# Designing an antibody against a DUF2141 protein

A methionine sits in a loop of the DUF2141 domain-containing protein from Putridiphycobacter roseus, offering a flexible, oily side chain amid polar and charged neighbours. Our binder, an antibody Fv, meets it with both chains. All structures and binding outcomes here come from computer prediction, and none is measured.

Target sequence: MSLSFGQLKGEIATDKRPLLQPFDFEIVGSKNAILVFNITVNEKGDVVTCELDKMATTGYSTPNMVKGKNKIKAELKFVADTMYPQFHRGTVTITVQKAD

Starting design: VH: EVQLQESGPSLVKPSQTLSLTCSVTGDSIALRRSSWIRKFPGNKLEYMGYIDYDGDTYYHPSLKSRISITRDTSKNQYYLQLNSVTTEDTATYYCASRSGKVWGAGTTVTVSS VL: DIVLTQSPATLSVTPGDSVSLSCRASQSVSNRLHWYQQKSHESPRLLIKYASTLLSGIPSRFSGSGSGTDFTLSINSVETEDFGMYFCQQSYDDPFTFGGGTKLEIK

The predicted pose of the binder on its target:
Amino acid sequence: MSLSFGQLKGEIATDKRPLLQPFDFEIVGSKNAILVFNITVNEKGDVVTCELDKMATTGYSTPNMVKGKNKIKAELKFVADTMYPQFHRGTVTITVQKAD
Amino acid sequence: EVQLQESGPSLVKPSQTLSLTCSVTGDSIALRRSSWIRKFPGNKLEYMGYIDYDGDTYYHPSLKSRISITRDTSKNQYYLQLNSVTTEDTATYYCASRSGKVWGAGTTVTVSS
Amino acid sequence: DIVLTQSPATLSVTPGDSVSLSCRASQSVSNRLHWYQQKSHESPRLLIKYASTLLSGIPSRFSGSGSGTDFTLSINSVETEDFGMYFCQQSYDDPFTFGGGTKLEIK
Repeated sequence: MSLSFGQLKGEIATDKRPLLQPFDFEIVGSKNAILVFNITVNEKGDVVTCELDKMATTGYSTPNMVKGKNKIKAELKFVADTMYPQFHRGTVTITVQKAD
Repeated sequence: EVQLQESGPSLVKPSQTLSLTCSVTGDSIALRRSSWIRKFPGNKLEYMGYIDYDGDTYYHPSLKSRISITRDTSKNQYYLQLNSVTTEDTATYYCASRSGKVWGAGTTVTVSS
Repeated sequence: DIVLTQSPATLSVTPGDSVSLSCRASQSVSNRLHWYQQKSHESPRLLIKYASTLLSGIPSRFSGSGSGTDFTLSINSVETEDFGMYFCQQSYDDPFTFGGGTKLEIK
């Protein structure tokens, strides 16, 4: 499993912090979109902040944003290690594919 | 509890290859950056390199031509090979994990004819 | 390579004294500067990560400060168990490097 997918950027990616479990960066939603979220991860590997980056996001809609944010908070988990910063920052890119 | 243990020869002749093993218990090297650090006589520390959880390696530029770090995740072990050693490679060799939170006890290697 | 210069090379003190150890980087390492203690015949022990964050189990008399190029490890009221070598280490850029160390010894 590779952490250099381009879907993760920032300190988390530079430090090559591994995912604790697989995460699917694609979702099905109301319209095609590229959602970019700014995240902070704690030492335990939990995402503790998750906010949309309006400048980097294309195809925004509230349903897609809510779906993407909820998926990140529920499913995106990193390996715990106290050697990572307490506020470990990065961005997550979610691709939304329109359902027919 | 995570434990790291170095093993290998304590004496190596010049021009030979130094080979060391780090055996890890209580953690999986498939999830960690696995490092080798050495301490020279006179208390100078050198970060030799690492093998990351995904198999990527990084080596100190001064060692790049003669160092190799490999692993066997099924045995939870990782390895150091240092080719063409000289007396200047005499040092205590440490394996380390969790970005320096966990260290082995170290093994002293003397390079001498 | 980022050079870390530690000073003084040796610090001779009496238990109960308070001390400060300096680490200077040849270029900014942001807050990616860590402090280790190493006593005779032991492996290094991580004390402080990211300039100022004390690891669990390390006595509160240890503290760290600084960012960029200038960093300080402080020990308030040195105890006999604190004597030994102290190293700073940067994890900002490859290769990761250590300082030359400061020896804390009994006066």

Residues are numbered sequentially along each chain. At the start, target Met83 lies against heavy-chain Ser99 and light-chain His34, Leu46 and Lys49. Charge pairs also span the interface: heavy-chain Asp54 and Asp56 with target Lys16, heavy-chain Arg32 with target Asp81, and light-chain Arg32 and Lys49 with target Asp15 and Glu43, respectively.

Each step edits the reference, meaning the best design so far, and is compared with it.

## Step 1: Light-chain His34

Changing light-chain histidine 34 to tryptophan gives a predicted loss. The histidine, in CDR-L1, rests against target Met83, whereas the variant has no reliable placement on the target. The larger ring may crowd the methionine, and histidine stays.

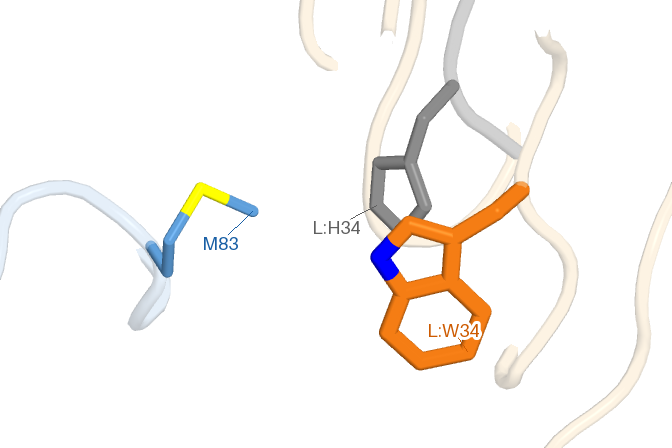
Light-chain histidine 34 to tryptophan beside target Met83, with the old side chain gray, the new one orange and the target blue. Dashes in these pictures mark polar contacts in a single prediction; some don't hold up in repeat predictions, and the text doesn't count them.

## Step 2: Heavy-chain Arg33

Heavy-chain arginine 33 to aspartate scores below the reference and is dropped. This CDR-H1 arginine only grazes target Asp15 and Lys16, yet the variant's docking is uncertain. A new negative charge near target Asp15 could be repelled.

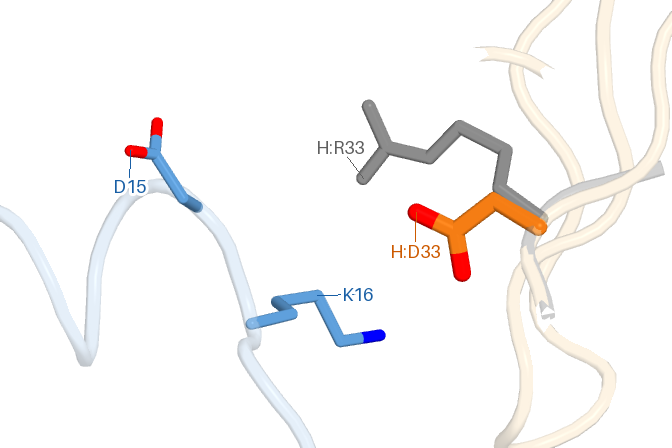
Heavy-chain arginine 33 to aspartate, overlaid on the earlier pose near target Asp15 and Lys16.

## Step 3: Light-chain Phe96

Light-chain phenylalanine 96 to leucine brings a predicted gain and becomes the reference. Neither side chain keeps a steady target contact from this CDR-L3 position. Elsewhere, heavy-chain Asp52 gains a salt bridge to target Lys16, so the benefit may be indirect, perhaps through how the binding loops settle.

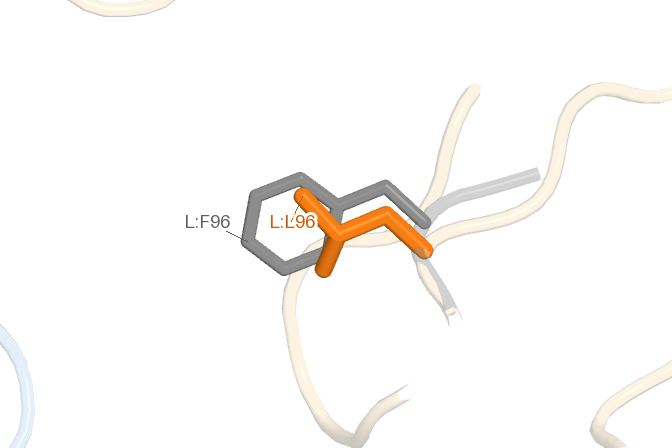
Light-chain phenylalanine 96 to leucine, with no target residue close enough to draw.

## Step 4: Heavy-chain Asp54

For heavy-chain aspartate 54 to asparagine, the predicted effect is strongly negative. The CDR-H2 aspartate forms a salt bridge with target Lys16, and no convincing complex emerges without it. Asparagine is similar in shape but neutral, which points to charge as the missing ingredient. Aspartate stays.

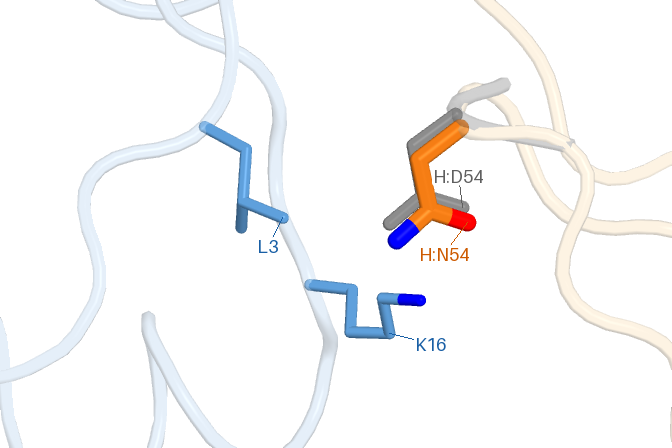
Heavy-chain aspartate 54 to asparagine, overlaid on the earlier pose near target Leu3 and Lys16.

## Step 5: Light-chain Tyr50

Light-chain tyrosine 50 to arginine produces a large predicted loss and is discarded. The CDR-L2 tyrosine lies against target Met83, Tyr84 and Pro85 and hydrogen-bonds to the Met83 backbone. The variant cannot be placed reliably, plausibly because a flexible, charged chain is a poor substitute for a flat ring.

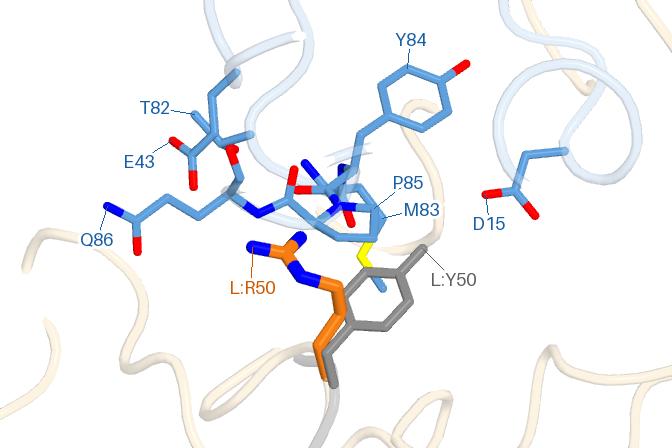
Light-chain tyrosine 50 to arginine, overlaid on the earlier pose near target Asp15, Glu43 and Thr82 through Gln86.

## Step 6: Light-chain Val29

Light-chain valine 29 to isoleucine scores about level with the reference, so valine remains. Neither residue steadily touches the target from this spot in CDR-L1. Light-chain Tyr50 loses its hydrogen bond to the target Met83 backbone, at no evident cost.

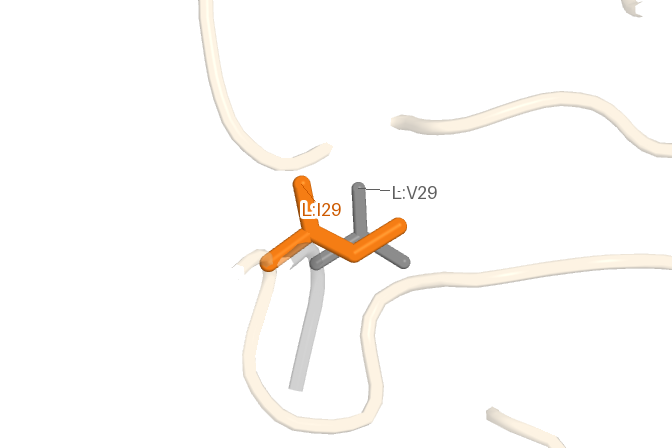
Light-chain valine 29 to isoleucine, with no target residue within drawing range.

## Step 7: Heavy-chain Leu31

Heavy-chain leucine 31 to asparagine scores far below the reference and is set aside. The leucine merely brushes target Pro18, yet the variant finds no dependable binding position. So faint a contact does not explain the loss, though leucine might help shape CDR-H1.

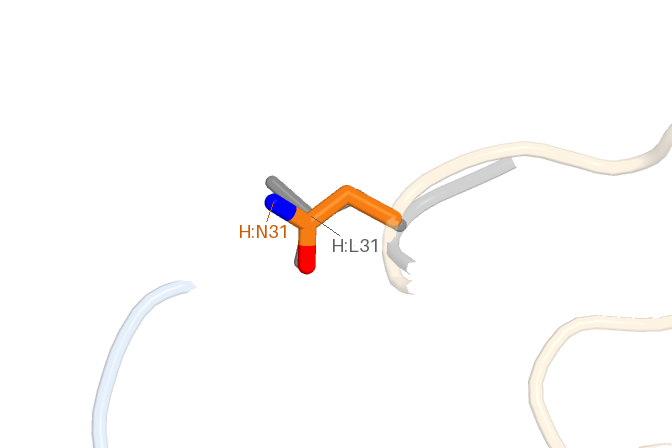
Heavy-chain leucine 31 to asparagine, overlaid on the earlier pose, with no target residue close enough to draw.

## Step 8: Heavy-chain Tyr53

The predicted effect of heavy-chain tyrosine 53 to tryptophan is positive, and the edit is kept. In CDR-H2, tyrosine lies against target Leu3, Lys16 and Pro18. Tryptophan retains these contacts, reaches target Met1 and makes a hydrogen bond to the Lys16 backbone, as tyrosine does in the starting design. Its broader ring probably covers this patch better.

Heavy-chain Leu31, Arg32 and Arg33 also gain packing against target Val79, Asp81 and Met83, respectively. Meanwhile, heavy-chain Asp52 loses its salt bridge, and target Thr82 loses a hydrogen bond from heavy-chain Lys101 and packing from light-chain Lys49. The gain may reflect this whole rearrangement.

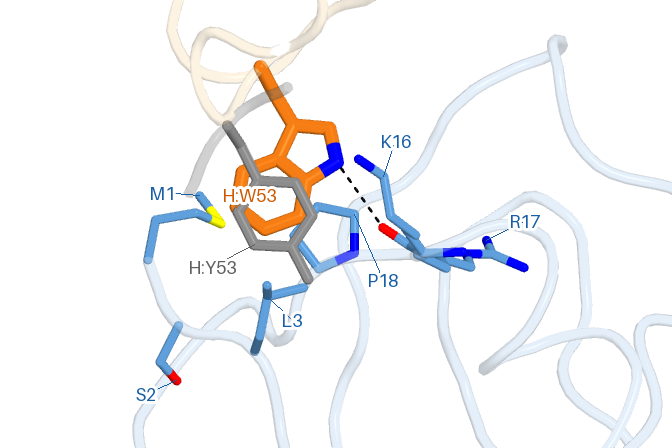
Heavy-chain tyrosine 53 to tryptophan, with target Met1 through Leu3 and Lys16 through Pro18.

## Step 9: Light-chain Lys49

Light-chain lysine 49 to arginine leaves the prediction essentially unchanged, and lysine stays. At this framework position, both form a salt bridge with target Glu43 and hydrogen-bond to the backbone of target Thr82 and Tyr84. Arginine adds packing against Thr82, but either positive side chain seems to serve.

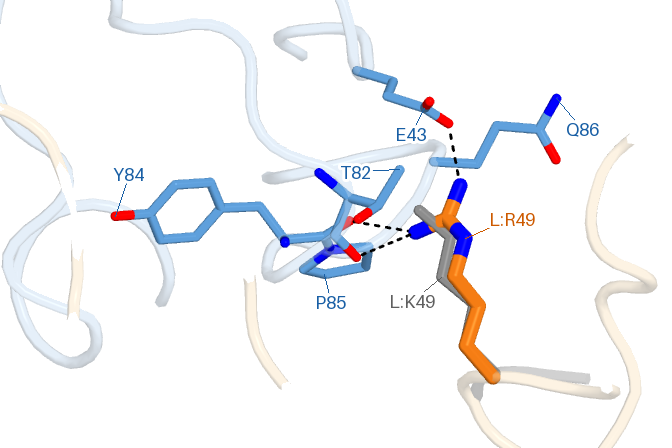
Light-chain lysine 49 to arginine, with target Glu43, Thr82 and Tyr84 through Gln86.

## Step 10: Heavy-chain Asp52

Switching heavy-chain aspartate 52 to phenylalanine yields a predicted loss. The CDR-H2 aspartate now only skims target Lys16, while phenylalanine presses against it. Closer contact apparently fails to make up for removing a negative charge near the lysine, so aspartate remains.

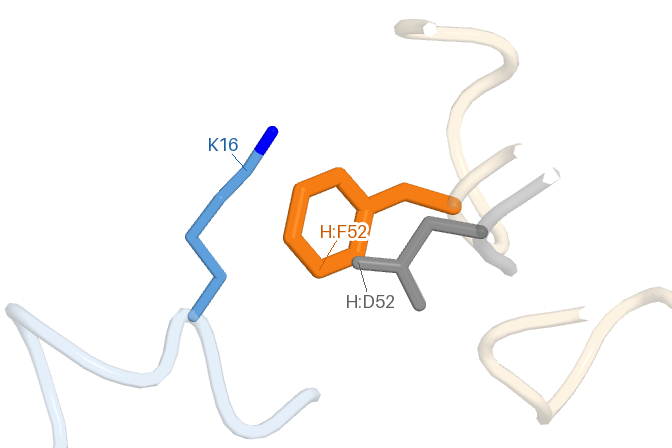
Heavy-chain aspartate 52 to phenylalanine beside target Lys16.

## Step 11: Heavy-chain Leu31

Heavy-chain leucine 31 to tyrosine has a roughly neutral predicted effect and is not adopted. Leucine now touches target Met1 and Val79, and tyrosine keeps only Val79. Taken with the asparagine result, this suggests a preference for sizeable side chains with nonpolar surface.

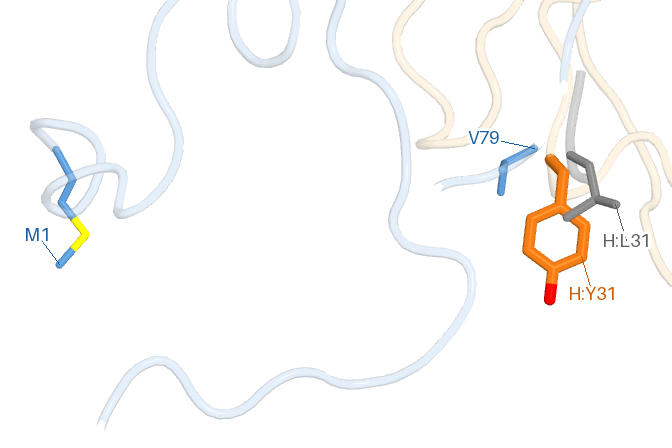
Heavy-chain leucine 31 to tyrosine, with target Met1 and Val79.

## Step 12: Heavy-chain Arg32

With heavy-chain arginine 32 to methionine, the predicted loss is large. This CDR-H1 arginine lies against target Asp81, forms a salt bridge with it and hydrogen-bonds to the target Ala80 backbone. Methionine offers length without charge or a hydrogen-bond donor, which likely explains the lack of a trustworthy complex. Arginine stays.

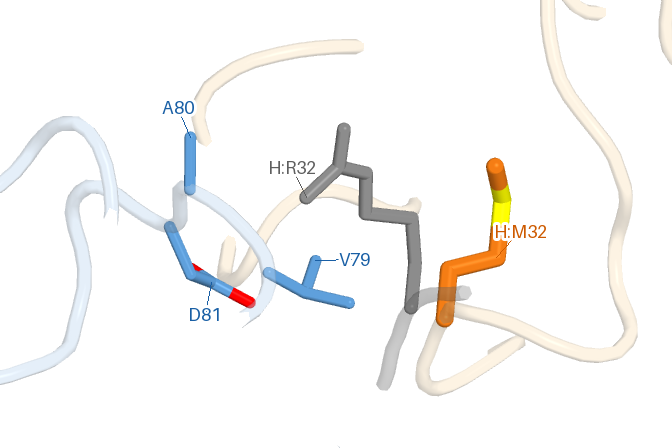
Heavy-chain arginine 32 to methionine, with target Val79, Ala80 and Asp81.

## Step 13: Heavy-chain Lys101

Heavy-chain lysine 101 to histidine scores above the reference and replaces it. The CDR-H3 lysine simply leans on target Thr82. Histidine keeps that contact, hydrogen-bonds to the Thr82 backbone and reaches target Met83. A compact ring that can both pack and hydrogen-bond appears to suit this loop.

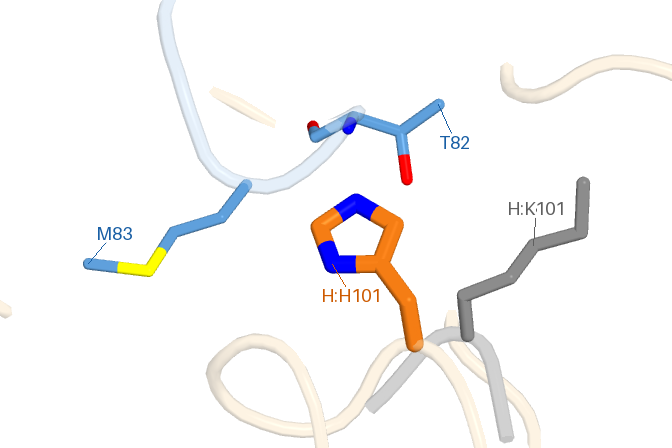
Heavy-chain lysine 101 to histidine, with target Thr82 and Met83.

## Step 14: Light-chain Tyr50

On the updated reference, light-chain tyrosine 50 to arginine has a strongly negative predicted effect. Tyrosine covers target Tyr84 and Pro85 and bonds to the Met83 backbone, while the variant again lacks a credible placement. The intervening edits do not seem to make the ring dispensable, and it stays.

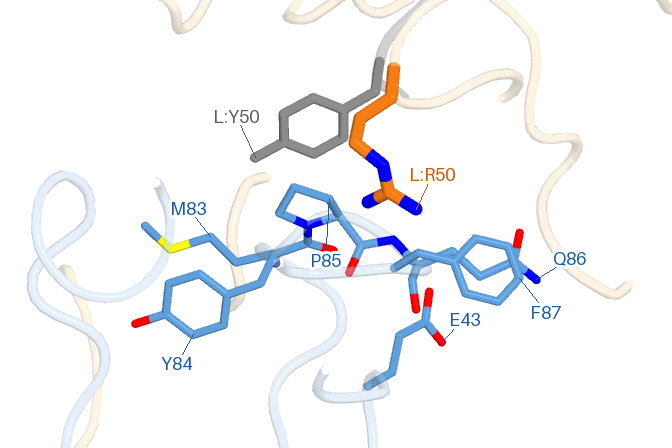
Light-chain tyrosine 50 to arginine, overlaid on the earlier pose near target Glu43 and Met83 through Phe87.

## Step 15: Light-chain Tyr50

Light-chain tyrosine 50 to phenylalanine scores about the same as the reference, which keeps tyrosine. Phenylalanine gives up the hydrogen bond to the target Met83 backbone but still covers target Tyr84 and Pro85. Alongside the arginine results, this implies that the ring matters more than its hydroxyl.

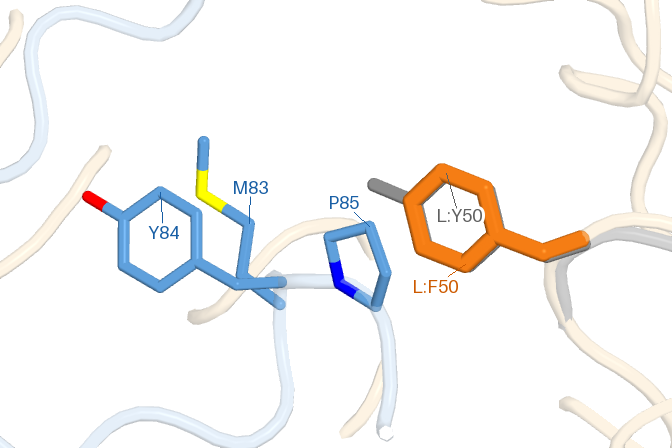
Light-chain tyrosine 50 to phenylalanine, with target Met83, Tyr84 and Pro85.

## Step 16: Heavy-chain Ser99

Heavy-chain serine 99 to isoleucine gives a predicted loss and is dropped. Both residues touch target Met83 from CDR-H3. Heavy-chain Arg98 gains a salt bridge to target Asp81 and contact with Met83, but heavy-chain His101 loses its own Met83 contact. The branched side chain may disturb the fit around the methionine.

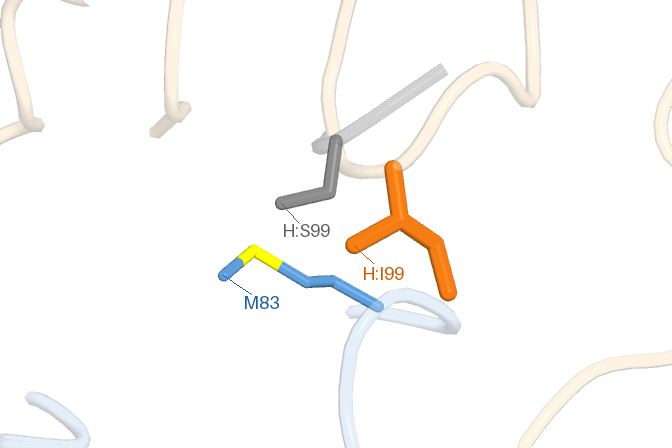
Heavy-chain serine 99 to isoleucine beside target Met83.

## Step 17: Heavy-chain Asp54

Applied to the current reference, heavy-chain aspartate 54 to asparagine scores far below it. Removing the charge that pairs with target Lys16 again leaves the docking unresolved. That salt bridge seems just as important in this setting, and aspartate is retained.

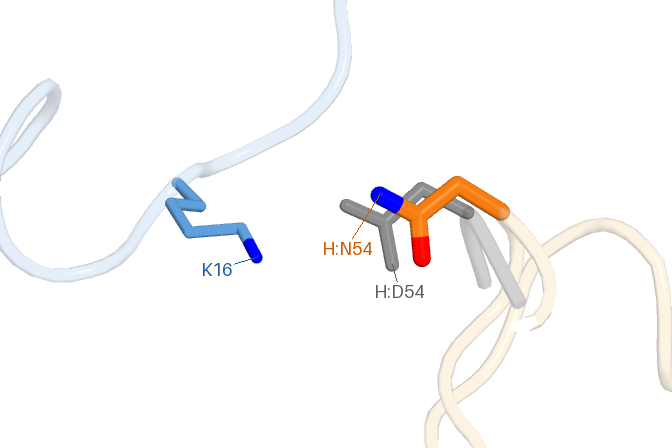
Heavy-chain aspartate 54 to asparagine, overlaid on the earlier pose beside target Lys16.

## The resulting design

The best design is the reference from step 13, carrying light-chain phenylalanine 96 to leucine, heavy-chain tyrosine 53 to tryptophan and heavy-chain lysine 101 to histidine. It scores far above the start, and its interface is predicted with confidence.

Final design: VH: EVQLQESGPSLVKPSQTLSLTCSVTGDSIALRRSSWIRKFPGNKLEYMGYIDWDGDTYYHPSLKSRISITRDTSKNQYYLQLNSVTTEDTATYYCASRSGHVWGAGTTVTVSS VL: DIVLTQSPATLSVTPGDSVSLSCRASQSVSNRLHWYQQKSHESPRLLIKYASTLLSGIPSRFSGSGSGTDFTLSINSVETEDFGMYFCQQSYDDPLTFGGGTKLEIK

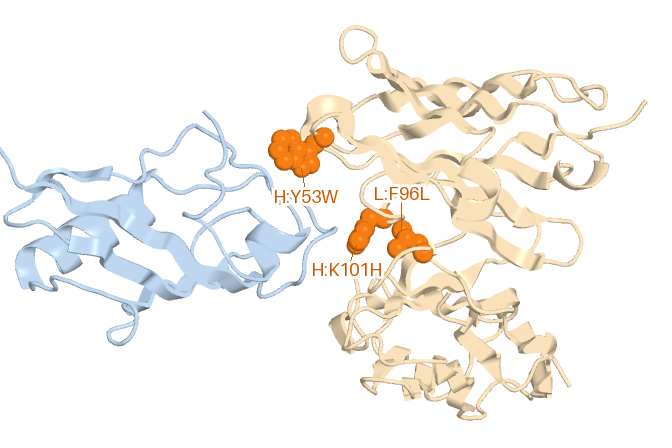
The final complex, with the target pale blue, the binder pale orange and side chains that differ from the start as orange spheres.

## What this target wants

The predictions favor complementary charges, most clearly an acid at heavy-chain 54 facing target Lys16 and arginine at heavy-chain 32 facing target Asp81. Lysine or arginine at light-chain 49 suits target Glu43. Heavy-chain Asp56 also pairs with target Lys16, and light-chain Arg32 with target Glu11 and Asp15, though no edit tests them.

They also favor rings against the target's loops: tryptophan at heavy-chain 53 by target Pro18, histidine at heavy-chain 101 by target Thr82 and Met83, and tyrosine or phenylalanine at light-chain 50 over target Tyr84 and Pro85. Leucine or tyrosine serves at heavy-chain 31, and leucine at light-chain 96 appears to help indirectly.

The predictions discourage removing or reversing the charges at heavy-chain 32, 33, 52 and 54, and placing arginine at light-chain 50 or asparagine at heavy-chain 31. They also argue against extra bulk at light-chain 34 and heavy-chain 99, where target Met83 seems to need its room.